Designing a minibinder for a Xanthomonadales protein tyrosine phosphatase

The binder covers a surface of this phosphatase built from short helices, a strand and the loops nearby. Prolines, aromatic rings and leucines make up much of it, with polar side chains scattered among them.

Target sequence: MIKTSQSHPLQIAELPIGNNGGAVGITFAPGKQQANARTGSWNRDIDTDLATICSWGASHLVSLIEPWEFEELQISELPNRATLFGLQWHGLPIADGAAPDAGFLLAWSTLGPSLSKALLGGKKVVIHCKGGLGRAGTVACMLLIDSGAITTQNDVIREVRRVRPGALETLEQENFVLNWGTKF

The starting binder, a helical protein of 89 residues: SLTLSEEVMALMREAGEFVASGGLSKELYKKLYKFMDEVAERAAQSALYKAFVINFLQYLIIEAKKLGTKLAKKIIKRAEELIEELESN

Predicted complex (target, then binder):
């Protein structure tokens, strides 16, 4: 059975931040085309999924898939379409199953504080990867820690997994989060 | 005339001087250079790769502003010009 954006509306796992209505949302790749995904075959529509993201109230969309994954999932138009929907799009590739590397962290030194400020100010940020579990769960943990919404690393992982079961798919990702923010 | 890819990579080579000043690790620079070499080549004909190049240039500008050096100011100006060119196409 082929699943579509109409038959299976995009699900956004929500993690509130602050007291002004800010939140991080976790989801899989909007608009993705997958013939043999673990969850079945997907024939999604980018515009329908972006409309769902906007209706949820997002102002930012963070893509964690690598450039070639956009092509594989047939969503190469996602960054351009996101901008046309009024979203601020950010591309921060992470290798599947991996933790953020030094290149990611260089970009994060700028983007991370900016997103934390936006979240605390009441803005909403959607983070996606391919399946919305490993990479997206990892970065969601980073934002919860950075914003001060959850102060212990074990509590962060537990909370993200509560709203998105299966989040953080590898020991590398879990260990990265357990060490995030402990270098003071 | 330089192509877009050549302009982006010329900027990346100039940014490599931050490695000598201690502003950027050698291994990180090598990874960023390789990534940008791959995406810049395709940016002229792909909105996807153009978006990645613009994102990178925006982050480079912000990081360079933290340094305040003459090199950093040159890199900022060049990156802003490239973003304008990319957005006009």
């Amino acid at each position: 059975m082929i699943k579509t954006s109409q038959s299976h509306p995009l699900q956004i796992a929500e993690l509130p931040i602050g007291n002004n209505g800010g939140a991080v949302g976790i989801t899989f790749a909007p608009g993705k085309q997958q013939a043999n995904a673990r969850t079945g075959s997907w024939n999604r529509d980018i515009d329908t999924d972006l409309a769902t993201i906007c209706s949820w109230g997002a102002s930012h969309l963070v893509s964690l898939i690598e450039p070639w994954e956009f092509e594989e999932l047939q969503i190469s138009e996602l960054p351009n379409r996101a901008t046309l929907f009024g979203l601020q799009w950010h591309g921060l590739p992470i290798a599947d199953g991996a933790a953020p590397d030094a290149g990611f962290l260089l970009a994060w030194s700028t983007l991370g504080p900016s997103l934390s400020k936006a979240l605390l100010g009441g803005k909403k940020v959607v983070i996606h990867c391919k399946g919305g579990l490993g990479r997206a769960g990892t970065v969601a943990c980073m934002l919860l820690i950075d914003s001060g919404a959850i102060t212990t690393q074990n509590d962060v992982i537990r909370e993200v997994r509560r709203v998105r079961p299966g989040a953080l798919e590898t020991l590398e990702q879990e260990n990265f989060v357990l060490n995030w923010g402990t270098k003071f | 005339s330089l192509t877009l890819s050549e302009e982006v990579m010329a900027l990346m080579r100039e940014a490599g001087e931050f490695v000598a000043s201690g502003g950027l690790s050698k291994e990180l620079y090598k990874k960023l250079y390789k990534f940008m070499d791959e995406v810049a080549e395709r940016a002229a004909q792909s909105a996807l790769y153009k978006a990645f190049v613009i994102n990178f240039l925006q982050y480079l500008i912000i990081e360079a502003k933290k340094l305040g050096t003459k090199l950093a100011k040159k890199i900022i100006k060049r990156a802003e010009e490239l973003i304008e060119e990319l957005e006009s196409n």

All the structures and outcomes here are computed predictions, and none is measured in an experiment. Each mutant is made from the running best, initially the starting binder, and compared with it. Mutated residues always belong to the binder.

1. What happens with glycine in place of Gln45, a loop residue that makes no lasting contact with the target? Computed binding goes down, and the mutant cannot be placed reliably on the target. Glycine allows the backbone more freedom, so it may loosen the loop leading into the binder's third helix, which supplies most of the starting interface.

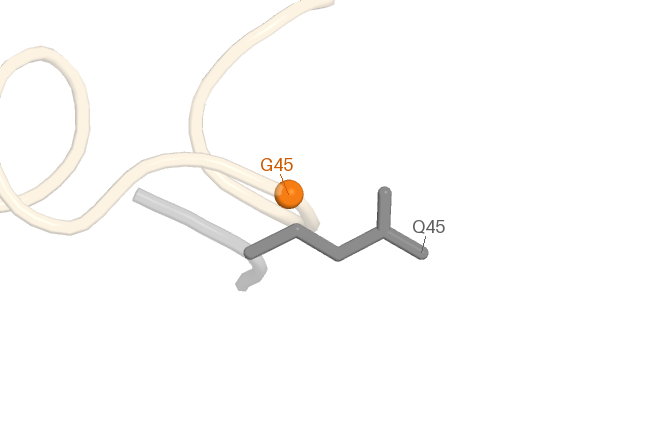
Glycine (new, orange) in place of Gln45 (old, gray), with no target residue (blue in these close-ups) near enough to be drawn. Here and below, any dashes link polar atoms that lie close in one sampled model; only those that persist from model to model count as bonds in the text.

2. How does the binder fare with asparagine in place of Tyr59, which reaches from the third helix to hydrogen-bond with target His90 and rest against target Ala107? Computed binding is about the same, and tyrosine stays. The shorter asparagine loses the hydrogen bond and only grazes target Ala107. The contacts do not explain why this costs so little.

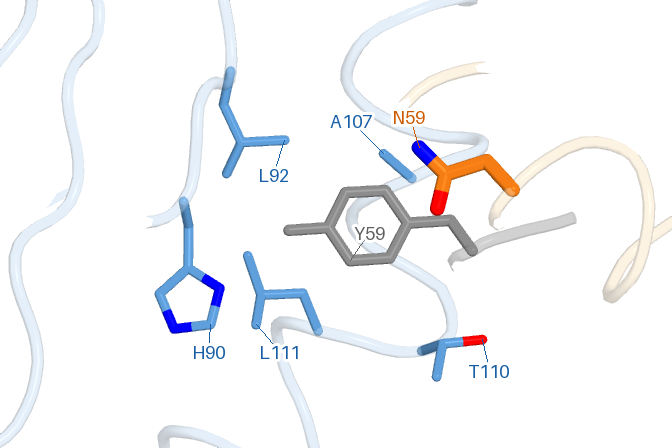
Asparagine in place of Tyr59, with target His90, Ala107, Thr110 and Leu111.

3. What about phenylalanine in place of Leu48, a third-helix residue lying against target Phe70, Ser76 and Pro79? This mutant is expected to be a much weaker binder. No trustworthy arrangement of the complex emerges. Both side chains are hydrophobic, so the likely difficulty is fitting the larger, rigid phenyl ring into this site.

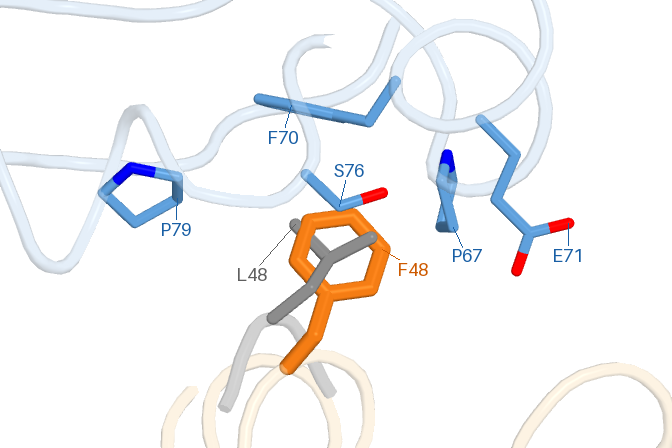
Phenylalanine in place of Leu48, among target Pro67, Phe70, Glu71, Ser76 and Pro79.

4. Leu28, in the binder's second helix, touches target Ala102 and Leu106; what does methionine in its place do? Computed binding holds roughly level, and the mutation is not kept. Methionine still meets target Ala102 but no longer Leu106, which suggests that the lost contact contributes little.

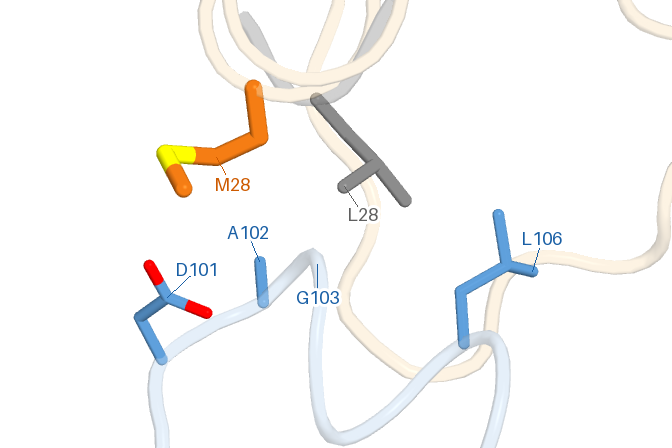
Methionine in place of Leu28, beside target Asp101, Ala102, Gly103 and Leu106.

5. What follows from glutamine in place of Glu87, a fourth-helix residue with no regular partner on the target? There is no appreciable change in computed binding, so glutamate remains. Glutamine also stays off the target, although binder Leu24 now meets target Leu106. The negative charge at this position appears to matter little.

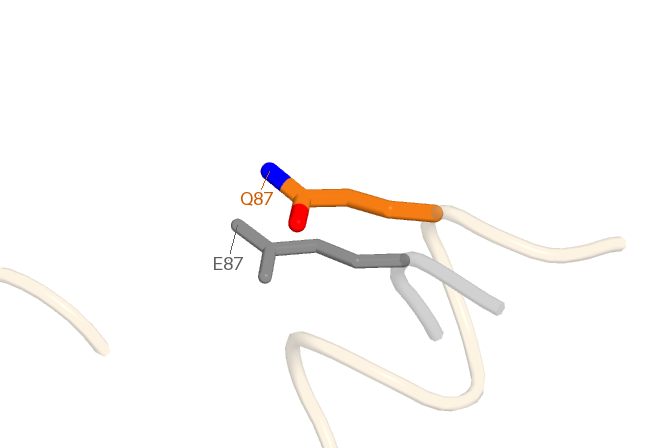
Glutamine in place of Glu87, with no target residue close enough to show.

6. What comes of combining asparagine in place of Tyr49, lysine in place of Phe52 and phenylalanine in place of Tyr59? All lie in the third helix. Tyr49 touches target Pro67 and hydrogen-bonds to target Glu71, Phe52 nestles among target Pro67, Phe70, Trp89, Gly91 and Pro93, and Tyr59 meets target His90 and Ala107. Computed binding goes down sharply, and the binder's position becomes uncertain. Burying a charged lysine among nonpolar rings is a plausible cause, but both tyrosine hydroxyls disappear too, and the effects cannot be separated.

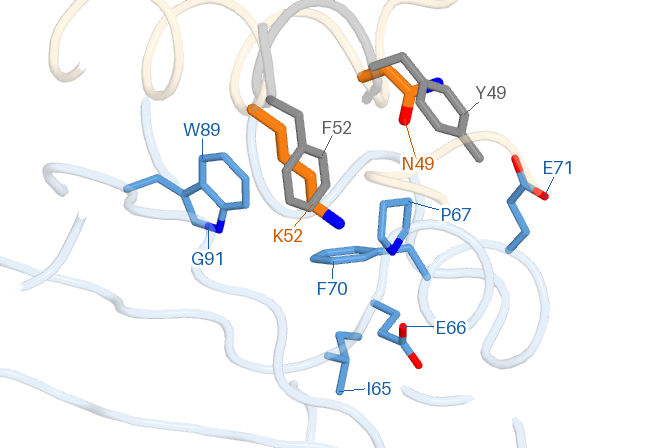
Lysine in place of Phe52 and asparagine in place of Tyr49, overlaid on the earlier pose near target Pro67, Phe70, Glu71 and Trp89.

7. What is the effect of lysine in place of Leu71, which sits in the fourth helix without a persistent target contact? Computed binding goes up, and this mutant becomes the running best. Lysine does not engage the target either. Elsewhere, binder Leu24 and Tyr59 gain contacts with target Leu106 and Thr110, respectively, while binder Phe35 and Leu48 lose theirs with target Pro67 and Ser76. The benefit seems indirect, perhaps through a change in how the helices settle.

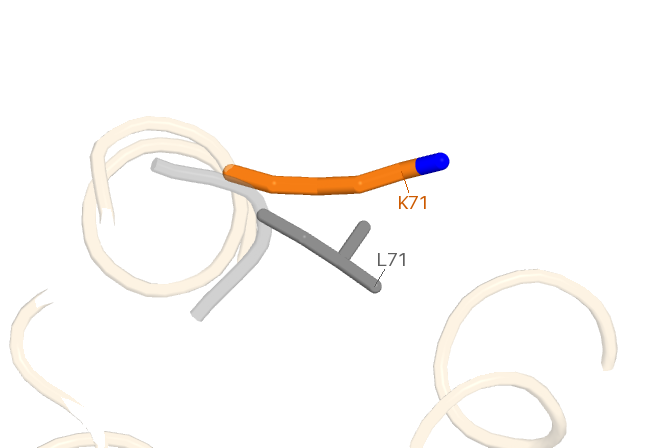
Lysine in place of Leu71, with the old binder overlaid on the new pose and no target residue near enough to draw.

8. How does the third helix respond to valine in place of Leu48, asparagine in place of Tyr49 and asparagine in place of Ile62? In the running best, Leu48 touches target Pro67, Phe70 and Pro79, Tyr49 touches target Pro67, and Ile62 rests on target Thr110. The result is expected to be a far weaker binder, with no dependable placement on the target. Losing nonpolar surface at both ends of the helix probably hurts, though no single mutation can be blamed.

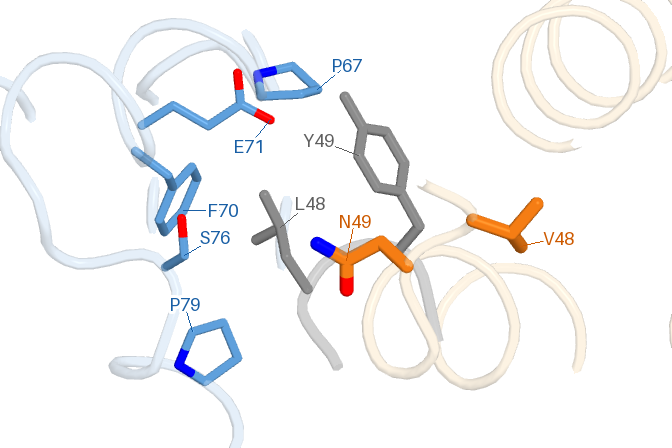
Valine in place of Leu48 and asparagine in place of Tyr49, overlaid on the earlier pose near target Pro67, Phe70, Glu71 and Pro79.

9. With binder Lys71 present, what does asparagine in place of Tyr59 do? Here the tyrosine hydrogen-bonds to target His90 and lies against target Thr110 and Leu111. Computed binding goes down steeply. Asparagine has no lasting hold on the target, although binder Phe35 and Leu48 regain target Pro67 and Ser76, respectively. The same mutation is neutral in the starting binder, so this version may depend more on the tyrosine's packing. A result in one background need not transfer to another.

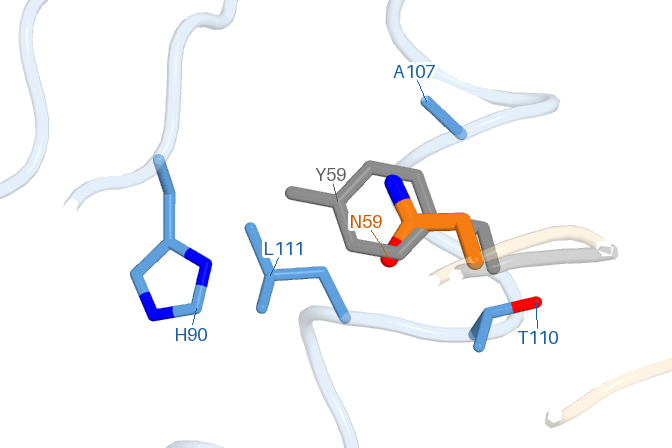
Asparagine in place of Tyr59, near target His90, Ala107, Thr110 and Leu111.

10. What happens with asparagine in place of Leu48, serine in place of Ala51 and serine in place of Ala72? On the third helix, Leu48 meets target Pro67, Phe70 and Pro79, and Ala51 meets target Pro79 and Trp89. Ala72, on the binder's fourth helix, has no consistent target contact. Computed binding falls a long way, and the prediction settles on no convincing complex. Polar groups may be poor partners for those nonpolar target rings, but each mutation's share is unknown.

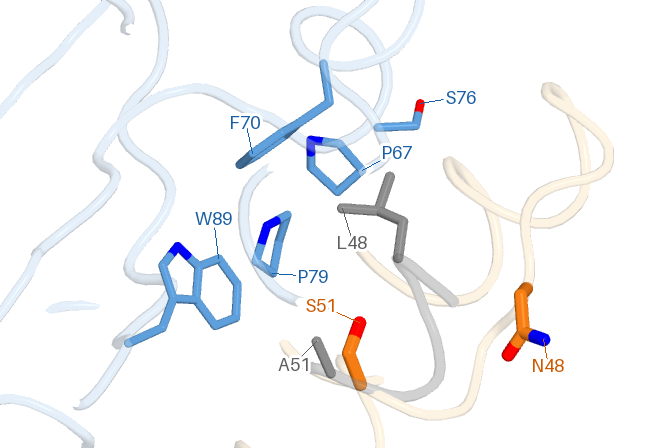
Asparagine in place of Leu48 and serine in place of Ala51, overlaid on the earlier pose near target Phe70, Pro79 and Trp89.

11. What comes of glutamine in place of Leu24, alanine in place of Leu28 and tryptophan in place of Phe52? Leu24, in a loop, touches target Leu106, and Leu28 touches target Ala102 and Leu106. Phe52 occupies the site formed by target Pro67, Phe70, Trp89, Gly91 and Pro93. This mutant is expected to be a much stronger binder, and all three mutations enter the running best. Tryptophan keeps phenylalanine's partners, while Gln24 and Ala28 maintain no target contact. The binder shifts, bringing its first-helix residues Ser5 and Val8 onto target Trp68 and Pro67, respectively. Binder Ala51 leaves target Pro79 and Trp89, and binder Asn55 loses a hydrogen bond to the backbone of target Trp89. The new seating may explain the gain, but this mutant alone cannot show which mutation causes it.

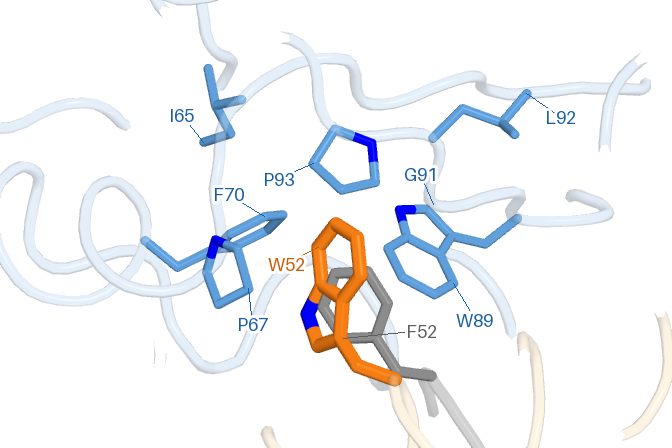
Tryptophan in place of Phe52, among target Pro67, Phe70, Trp89, Gly91 and Pro93.

12. What about leucine in place of Tyr59, whose ring now lies across target Ala107, Thr110 and Leu111? Computed binding goes down. Leucine retains target Ala107 and Thr110 but loses Leu111, suggesting that hydrophobic character alone cannot replace the reach of the aromatic side chain in this design.

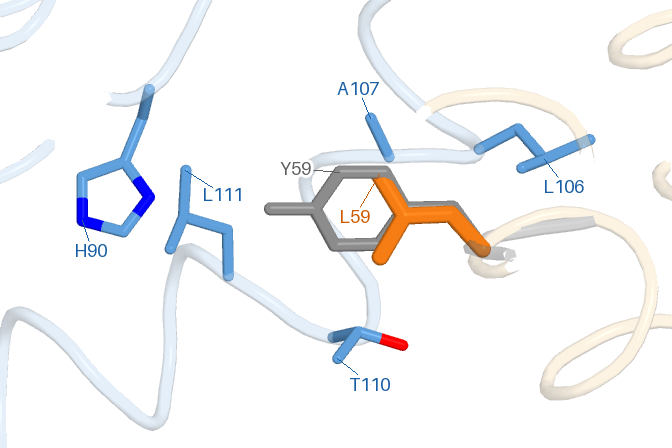
Leucine in place of Tyr59, with target His90, Leu106, Ala107, Thr110 and Leu111.

13. How does alanine in place of Tyr59 fare against that same target patch of Ala107, Thr110 and Leu111? It too is expected to give a weaker binder. Alanine reaches only target Ala107. Binder Glu63 gains a hydrogen bond to target Ser109, which apparently does not make up for the missing ring.

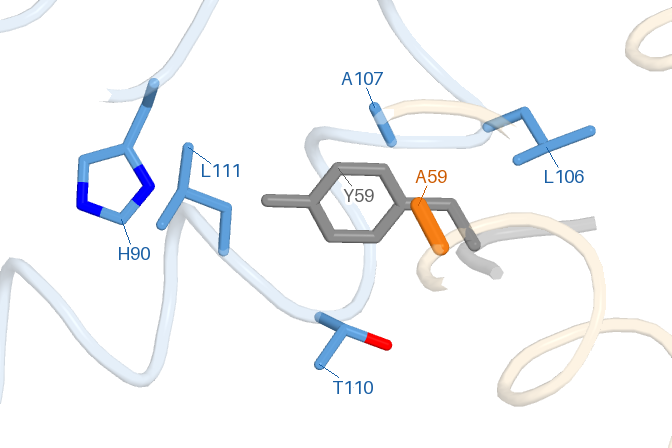
Alanine in place of Tyr59, with target His90, Leu106, Ala107, Thr110 and Leu111.

14. Ser5, in the binder's first helix, touches target Trp68 and hydrogen-bonds to its backbone; what does leucine in its place do? Computed binding goes down by a large margin. Leucine still touches target Trp68, but its side chain cannot form the hydrogen bond. Binder Val8 also loses target Pro67, and binder Met9 loses target Glu66 and Pro93. The small, polar serine probably helps hold this end of the helix close to the target.

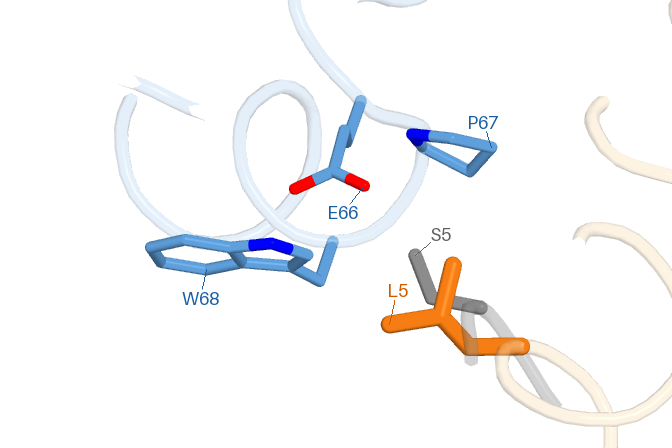
Leucine in place of Ser5, beside target Glu66, Pro67 and Trp68.

15. What is the effect of valine in place of Ala15, a first-helix residue that just brushes target Leu106? The mutant is expected to be a weaker binder. Valine's contact is equally faint. Binder Met9 gains target Pro67 and binder Tyr49 gains target Glu71, but binder Val8, Phe56 and Tyr59 lose target Pro67, Leu106 and Thr110, respectively. Valine branches near the backbone and suits helices less well than alanine, so it may disturb the fit.

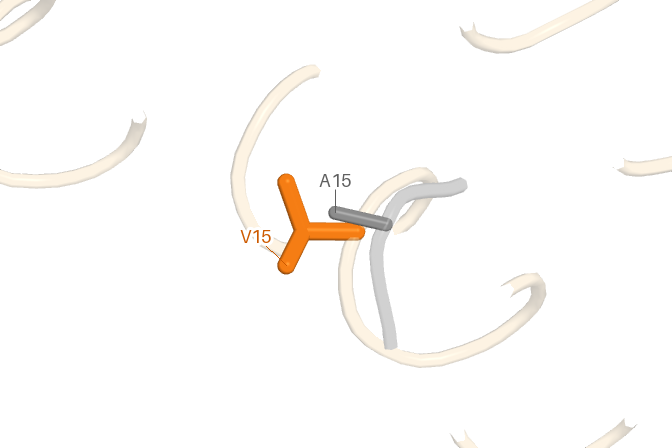
Valine in place of Ala15, with the old binder overlaid on the new pose and no target residue close enough to show.

16. What follows from valine in place of Met12, alanine in place of Gly16 and arginine in place of Leu48? In the first helix, Met12 rests against target Pro93 and Gly103, and Gly16 skims target Ala102, Gly103 and Leu106. Leu48 meets target Phe70, Ser76 and Pro79. Computed binding drops heavily, leaving no reliable picture of the complex. A long, charged arginine may fit poorly, or the first-helix mutations may spoil that helix's approach. This mutant cannot distinguish the possibilities.

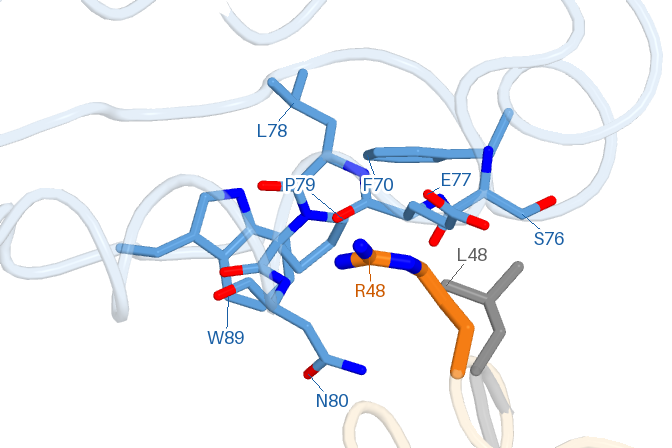
Arginine in place of Leu48, overlaid on the earlier pose near target Phe70, Ser76, Pro79 and Trp89.

17. What happens with phenylalanine in place of Trp52, restoring the original residue among target Pro67, Phe70, Trp89, Gly91 and Pro93? Computed binding goes up, making this the running best. Phenylalanine keeps all those partners. Binder Tyr49 gains packing and a hydrogen bond with target Glu71, while binder Met12 loses target Gly103. The smaller ring may let its neighbors sit more comfortably. This also points to Gln24 and Ala28, one or both, as the source of the gain in mutant 11.

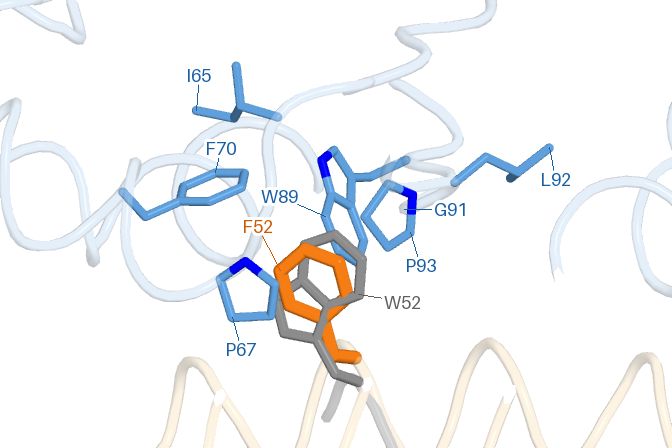
Phenylalanine in place of Trp52, among target Pro67, Phe70, Trp89, Gly91 and Pro93.

18. How does the binder fare with histidine in place of Leu48, which lies against target Phe70, Ser76 and Pro79? Computed binding is essentially unchanged, and leucine stays. Histidine keeps those partners, adds target Pro67 and Glu71, and hydrogen-bonds to target Ser76 and the backbone of target Pro67. Binder Tyr49 loses its hydrogen bond to target Glu71. The new bonds may only offset that loss and the cost of burying a polar ring. Together with histidine's smaller size, they may also explain why it is tolerated when phenylalanine, tried in the starting binder, is not.

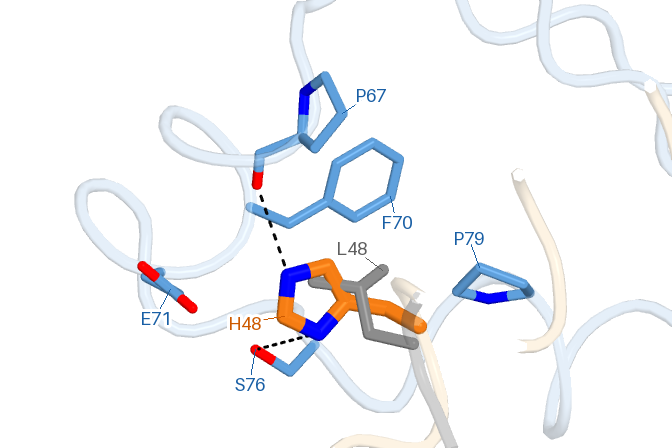
Histidine in place of Leu48, among target Pro67, Phe70, Glu71, Ser76 and Pro79.

The best design overall is mutant 17: SLTLSEEVMALMREAGEFVASGGQSKEAYKKLYKFMDEVAERAAQSALYKAFVINFLQYLIIEAKKLGTKKAKKIIKRAEELIEELESN

It carries glutamine in place of Leu24, alanine in place of Leu28 and lysine in place of Leu71, and is expected to be a much stronger binder than the starting design. None of these residues keeps a direct contact with the target.

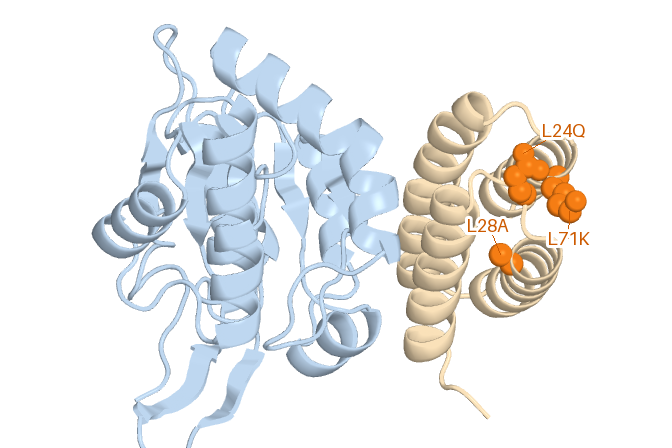
The whole final complex, with the target pale blue, the binder pale orange and the side chains that differ from the start as orange spheres.

The predictions favor a binder that lays both its first and third helices on this surface. The third helix centers on Phe52, whose ring sits among the target's prolines and aromatic residues and is preferred to tryptophan. Beside it, binder position 48 takes leucine or a hydrogen-bonding histidine, Tyr49 bonds to target Glu71, and binder Asn55 bonds to the backbone of target Gly91. Farther along, binder Tyr59 spans target His90, Ala107, Thr110 and Leu111, and binder Ile62 and Glu63 meet target Thr110.

On the first helix, the predictions favor serine at position 5, bonded to the backbone of target Trp68, and alanine over valine at position 15. Binder Val8, Met9, Met12 and Val19 add nonpolar contacts from target Pro67 through Pro93 to Leu106.

In the binder, the predictions argue against phenylalanine at 48, leucine at 5 and, in the improved designs, smaller side chains at 59. Glycine at loop position 45 also fares poorly, as does every combination tried that puts polar or charged residues into the third helix's packing sites. Positions outside the central interface deserve attention too, since the lasting gains in computed binding come from replacing leucines at its edge or beyond it.